User: A tryptophan closes the chain of my target, a bacterial GIY-YIG nuclease family protein. How does my nanobody meet the surface around it?

Target: MKYVYFLQSLTAPNQRYIGMTEDLEARLQTHNAGGSPHTSKYRPWKVVVHFCFHDDQRAIEFERYLKSGSGHAFAKKRLW

Starting nanobody: QVQLQESGGGLVQAGGSLRVSCAASGRTSSIAVMAWFRQAPGKEREFLAAMIDRDVTAYGDSVRGRFTISRDYAKNSVDLQLDGLRPEDTAVYYCAAFRTRFFSPFAEDVDYWGQGTQVTVSS

In silico complex, binder last:
Amino acid sequence: MKYVYFLQSLTAPNQRYIGMTEDLEARLQTHNAGGSPHTSKYRPWKVVVHFCFHDDQRAIEFERYLKSGSGHAFAKKRLW
Amino acid sequence: QVQLQESGGGLVQAGGSLRVSCAASGRTSSIAVMAWFRQAPGKEREFLAAMIDRDVTAYGDSVRGRFTISRDYAKNSVDLQLDGLRPEDTAVYYCAAFRTRFFSPFAEDVDYWGQGTQVTVSS
């Protein structure tokens, strides 16, 4: 099971982050403890929505799409 | 032309569990994604979970790890298992359907709503 998740900063709500993990609770805890340089500045974070994939390849492809220009625009409009 | 009927709501003590179910009737071939929302008193409708397809589900923040969406093929329904219930989970639980495969967690994008089923969690 792979998760693609969407973070929003609680202190700076326009700061958003997209990630992928096999353990969502552990990964969120790492973000909020400052264990990731990409997210440490705007702690704490909440998971606005997450997608659960039984097929890992579909999760990888979805995350790749979301990190492209068109995928990011879609996510900002429709997901958070 | 699509009707959604929720069932399984009721009164439960804090820490308890319920299973709510949604059956679709009418032109069900027009439904691509089914989802669950809820509305607590004085609040806006809040996204809970969506069954996007057999392989992919989505969940909102407030119910992460406590609620599970599934399809019951024997009943031909989309169910939401509500575990670890708290008094703040007291709400009307709504089945929702989207005609397109593009899911949205926003209530204004929903195409069809059910009438809702009341879930009440006592302390």
């Amino acid at each position: 099971m792979k998760y693609v998740y969407f973070l929003q900063s609680l202190t700076a709500p326009n700061q958003r982050y997209i990630g992928m993990t096999e353990d969502l609770e552990a990964r969120l805890q790492t973000h909020n403890a400052g264990g990731s340089p990409h997210t440490s500045k705007y702690r704490p974070w909440k998971v606005v929505v997450h997608f659960c994939f039984h097929d890992d390849q579909r999760a990888i492809e979805f995350e790749r799409y979301l990190k492209s220009g068109s995928g990011h625009a879609f996510a900002k409009k429709r997901l958070w | 032309q699509v009707q959604l009927q929720e069932s399984g709501g009721g009164l439960v003590q804090a820490g308890g569990s319920l299973r709510v179910s949604c059956a679709a009737s009418g032109r069900t071939s027009s439904i691509a994604v089914m989802a669950w929302f809820r509305q607590a008193p004085g609040k806006e409708r809040e996204f809970l979970a969506a069954m996007i397809d057999r392989d992919v589900t989505a969940y909102g923040d407030s119910v992460r790890g406590r609620f599970t969406i599934s399809r019951d093929y024997a009943k031909n329904s989309v169910d939401l298992q509500l575990d670890g219930l708290r008094p703040e989970d007291t709400a009307v639980y709504y089945c929702a359907a989207f005609r397109t495969r593009f899911f949205s967690p926003f209530a204004e994008d929903v195409d069809y709503w059910g009438q809702g089923t009341q879930v009440t969690v006592s302390s």

Reply: All structures and outcomes here are computed predictions, and real binding may differ. With each chain numbered sequentially, the binder's CDR2 pairs backbone to backbone with the target strand carrying His50, Phe51 and Cys52. CDR3 rests against target Phe74, Arg78 and Leu79, just before that final Trp80.

User: What does D55Y/A58S/F102Y do?

Reply: It is predicted to be severely damaging. The swaps remove binder Asp55's salt bridge to target Arg58 and add hydroxyls where the binder meets target Phe51 and Phe74. The mutant has no reliable placement, so the cause stays open.

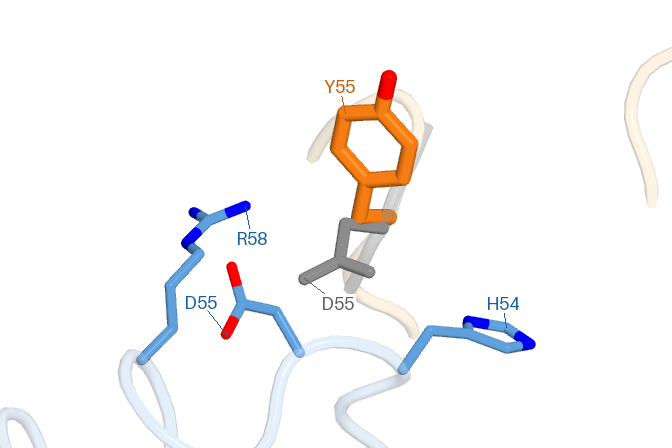
D55Y overlaid on the earlier pose, with the old side chain gray, the new one orange and target His54, Asp55 and Arg58 blue. Each close-up shows one of several predicted models, with close polar atoms joined by dashes; the description keeps to bonds found in a majority of the models.

User: And A58S/Y59I?

Reply: This too is predicted to be very damaging. In CDR2, Ala58 touches target Phe51, and Tyr59 lies against target His50 and Cys52. Either swap could upset that packing, but the new arrangement is uncertain.

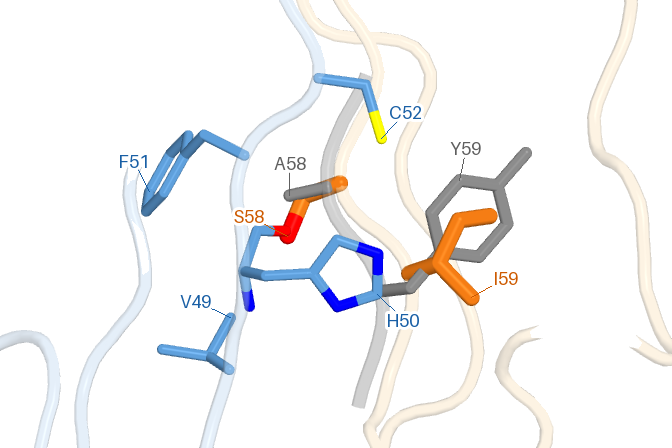
Y59I and A58S on the earlier pose, beside target His50, Phe51 and Cys52.

User: What about I52K/D53S/Y59F?

Reply: The prediction is strongly damaging, with no dependable pose. Lysine brings a charge to where binder Ile52 meets target Phe51, serine gives up a salt bridge to target Arg58, and position 59 loses its hydroxyl. Their effects cannot be separated.

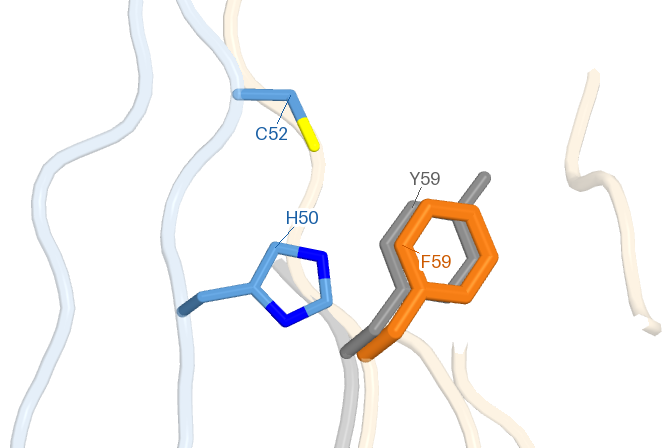
Y59F on the earlier pose, beside target His50 and Cys52.

User: How does D53I/D109Y fare?

Reply: It is predicted to be damaging. Binder Ile53 trades the salt bridge for simple contact with target Arg58, while Tyr109 in CDR3 leans on target Arg78. Framework Asp61 also loses its backbone hydrogen bond to target Val48, which may add to the cost.

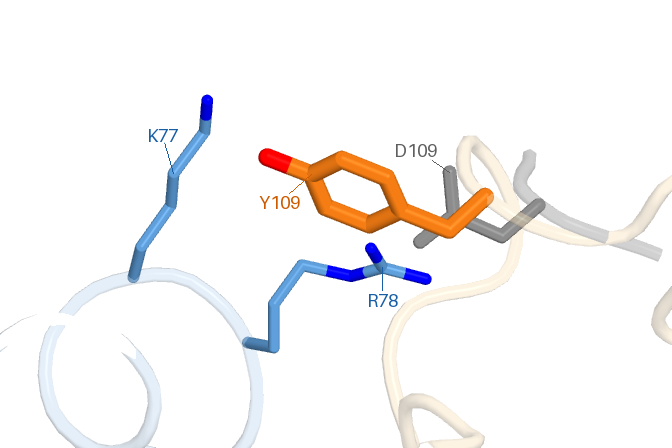
D109Y with target Lys77 and Arg78.

User: And T57S/F106H?

Reply: This pair is predicted to be advantageous and becomes the current lead. Binder Ser57 keeps the backbone bond to target Cys52. In CDR3, Phe106 only rests on target Arg78, whereas His106 hydrogen-bonds to the backbone of target Arg78 and Trp80. A polar ring may suit this chain end, though neither swap is tested alone.

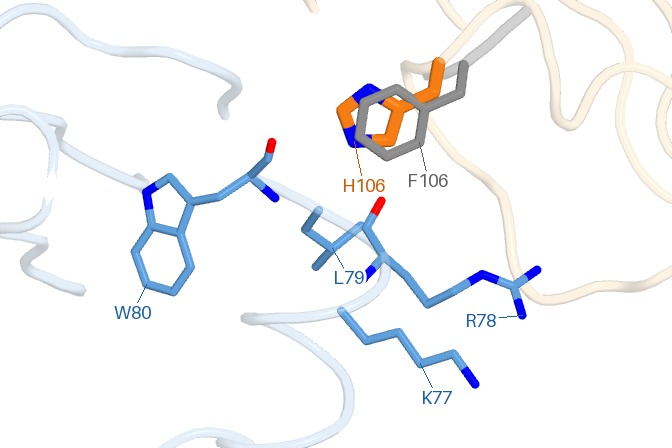
F106H with target Lys77, Arg78, Leu79 and Trp80.

User: What does P105T do on that lead?

Reply: It is predicted to be advantageous and is carried forward. Binder Thr105 keeps proline's contact with target Leu79 and adds hydrogen bonds to the backbone of target Arg78 and Leu79. Proline lacks a backbone NH, so restoring that donor probably helps CDR3 fasten to the helix end.

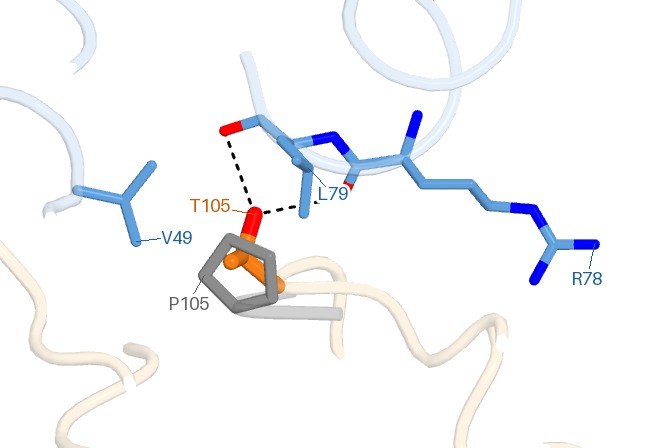
P105T with target Val49, Arg78 and Leu79.

User: How about A58T/Y59T/F103E?

Reply: That mutant is predicted to be severely damaging and cannot be placed with confidence. Binder Phe103 covers target Phe51 and Leu79, an oily surface unlikely to welcome glutamate, but the two CDR2 swaps may also contribute.

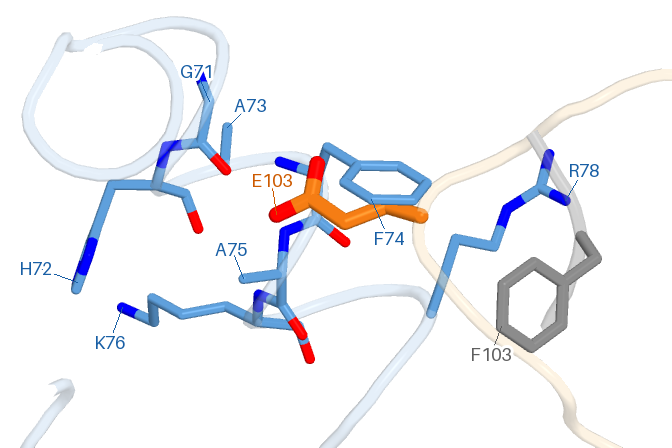
F103E on the earlier pose, with target residues including Phe74 and Arg78.

User: And V56D/Y59H/F103W?

Reply: Again the prediction is very damaging, with no trustworthy pose. Aspartate puts a charge where binder Val56 touches target Phe53, and the rings at binder positions 59 and 103 change size. Any of these could spoil the fit.

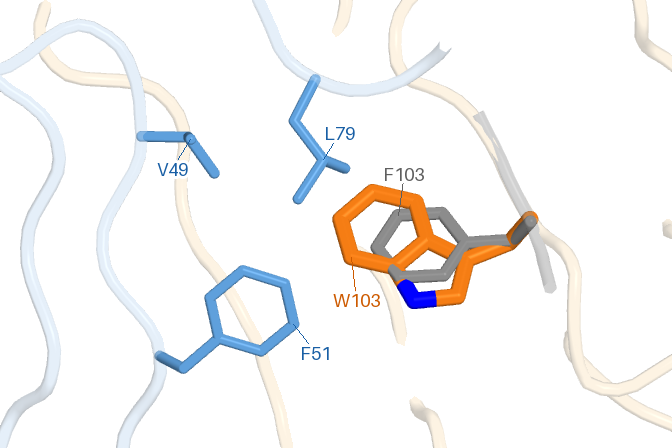
F103W on the earlier pose, beside target Val49, Phe51 and Leu79.

User: What happens with I52F/D53P/V56N?

Reply: It is predicted to be heavily damaging. The swaps add bulk by target Phe51, remove a salt bridge to target Arg58 and set a polar amide by target Phe53. Proline may also bend CDR2, though no reliable structure shows this.

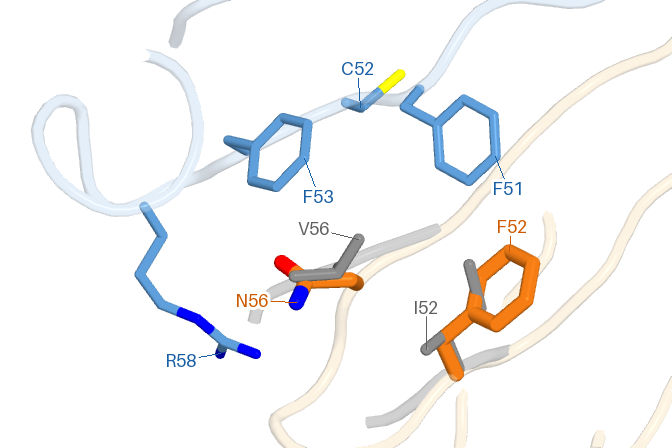
V56N and I52F on the earlier pose, beside target Phe51, Phe53 and Arg58.

User: And Y59L/F102Y?

Reply: The pair is predicted to be damaging. Binder Leu59 still holds target His50 but no longer reaches Cys52, while binder Tyr102 keeps the old contacts with target Phe74 and Arg78. Thinner packing on the strand is a plausible cause.

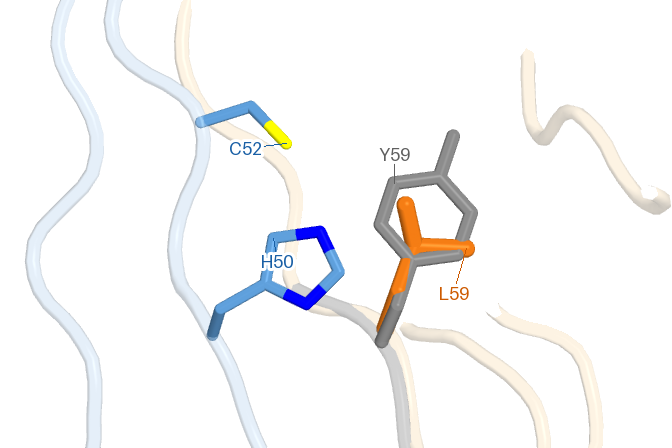
Y59L with target His50 and Cys52.

User: What about V56M/F102L/F103P?

Reply: This mutant is predicted to be advantageous and becomes the current lead. Binder Val56 touches only target Phe53, but the longer Met56 spans target Phe51, Phe53 and Phe62. Binder Leu102 also reaches Phe62, while Pro103 keeps target Phe51 and releases Leu79. Together they probably fit this aromatic cluster more closely.

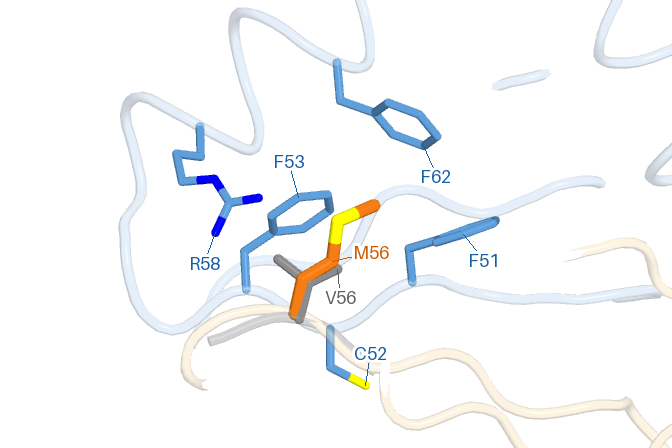
V56M with target Phe51, Phe53 and Phe62.

User: How does T100G/T105I/D109L compare?

Reply: It is predicted to be tolerated, leaving the lead unchanged. Target Arg78 loses a hydrogen bond from binder Thr100 and a salt bridge from Asp109, but gains leucine packing. Binder Ile105 lacks the hydroxyl yet keeps the backbone bond to Arg78, suggesting that this bond matters more.

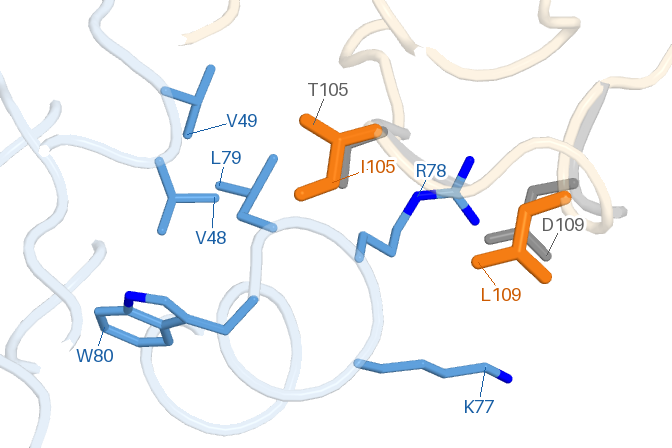
T105I and D109L with target Val49, Arg78 and Leu79.

User: And F98Q?

Reply: The swap is predicted to be neutral and is not kept. Phe98 in CDR3 only grazes target Arg78, and glutamine makes no lasting contact, so little seems at stake.

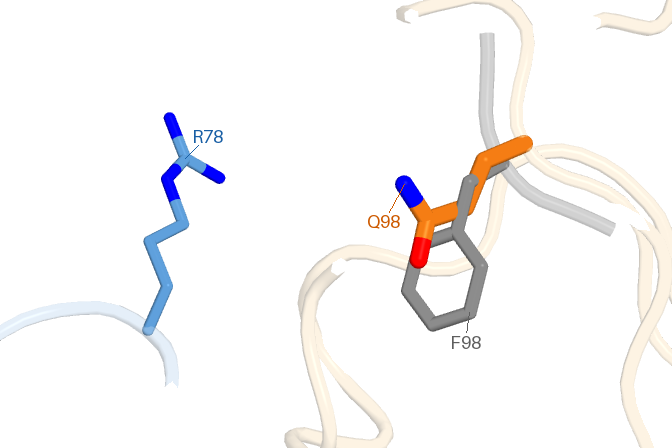
F98Q with target Arg78.

User: What does D55I do?

Reply: It is predicted to be tolerated, and the lead stands. Binder Ile55 loses the salt bridge to target Arg58 but retains the packing and the backbone pairing with target His54, which may be enough.

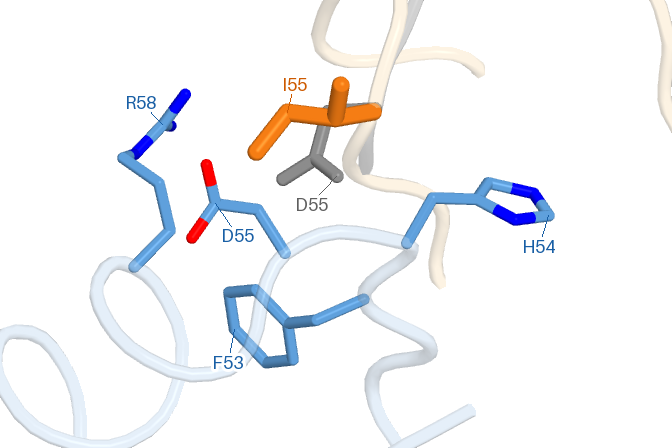
D55I with target His54, Asp55 and Arg58.

User: And D53S alone?

Reply: Little change is predicted, so Asp53 stays. Serine loses touch with target Arg58, suggesting that this salt bridge is dispensable, at least while the binder has Asp55.

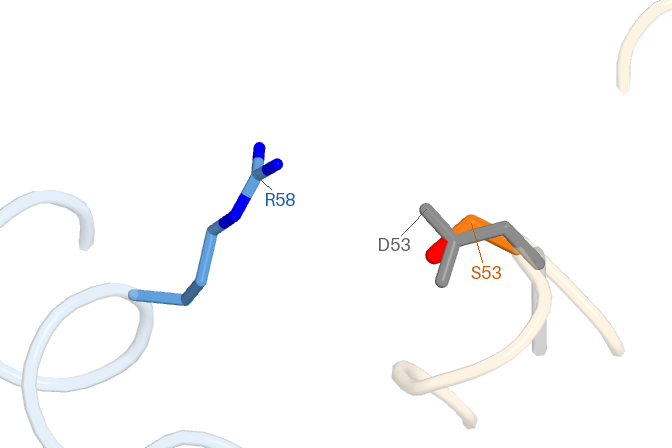
D53S with target Arg58.

User: How about H106W?

Reply: It is predicted to be tolerated, without displacing the lead. Tryptophan gives up histidine's hydrogen bond to the backbone of target Lys77 and gains contact with target Trp80, apparently an even trade.

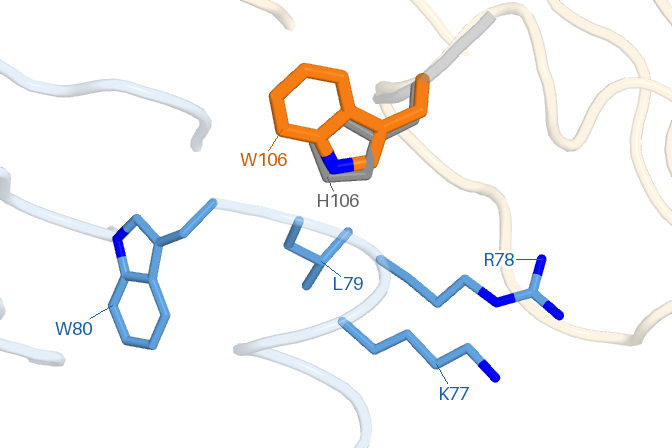
H106W with target Lys77, Arg78 and Trp80.

User: And M56R?

Reply: This swap is predicted to be severely damaging. Binder Arg56 keeps target Phe53, loses Phe51 and Phe62, and sits close to target Arg58. Lost hydrophobic packing and repulsion between positive charges probably both count.

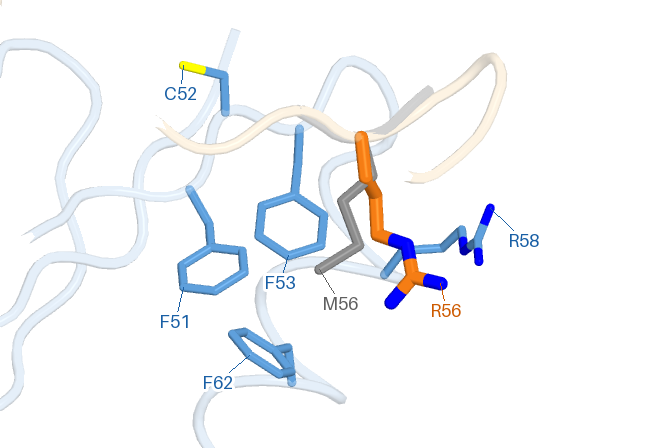
M56R with target Phe51, Phe53, Arg58 and Phe62.

User: What about R54T/Y59K/T105V?

Reply: The mutant is predicted to be damaging. Binder position 54 only brushes target His54 either way. Binder Lys59 loses target Cys52, and Val105 loses the hydroxyl's bonds to the target backbone. Since a mutant with Ile105 is tolerated, Lys59 is the likelier cause.

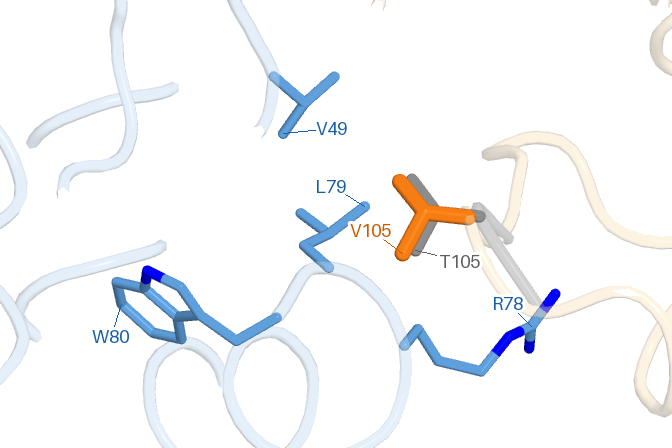
T105V with target Val49, Arg78 and Leu79.

User: And D53Y/F98L?

Reply: Damaging is the prediction here. Binder Tyr53 leaves target Arg58, and binder Asp55 loses its backbone pairing with target His54, while Leu98 in CDR3 stays marginal. As serine is tolerated at 53, the bulky ring may be disturbing the loop.

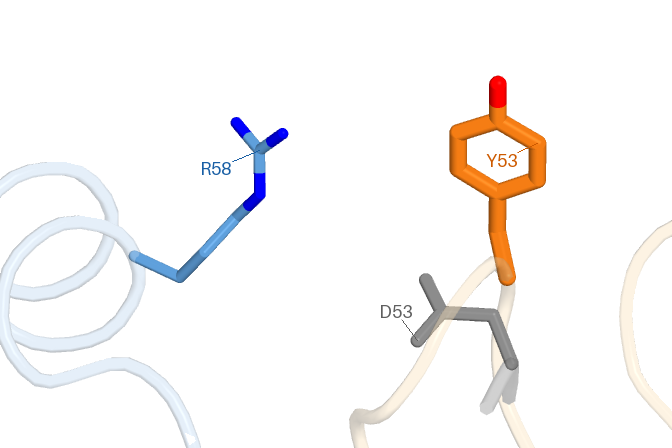
D53Y with target Arg58.

User: Which design is best overall?

Reply: The current lead, carrying V56M/T57S/F102L/F103P/P105T/F106H, is predicted to be far better than the start.

Its sequence: QVQLQESGGGLVQAGGSLRVSCAASGRTSSIAVMAWFRQAPGKEREFLAAMIDRDMSAYGDSVRGRFTISRDYAKNSVDLQLDGLRPEDTAVYYCAAFRTRLPSTHAEDVDYWGQGTQVTVSS

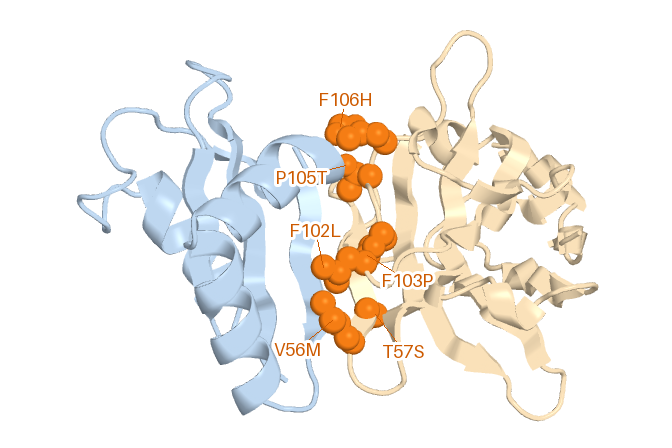
The final complex, with the target pale blue, the binder pale orange and the changed side chains as orange spheres.

User: What does this target want from a binder?

Reply: The predictions favor backbone pairing along the target's strand, from binder positions 55, 57, 59 and 61. They also favor hydrophobic cover for target Phe51, Phe53, Phe62 and Phe74, with a long, flexible Met56 alongside binder Ile52, Ala58, Leu102 and Pro103. Binder Tyr59 looks worth keeping, since every mutant replacing it fares worse, although none changes it alone.

At the target's C-terminal end, they favor a residue at binder position 105 that offers a backbone NH to target Arg78 while touching Leu79, with histidine or tryptophan at 106. Either salt bridge to target Arg58 can be spared singly. They disfavor proline at 105 and arginine at 56 and, less certainly, other charges against the aromatic cluster or bulky side chains at 53.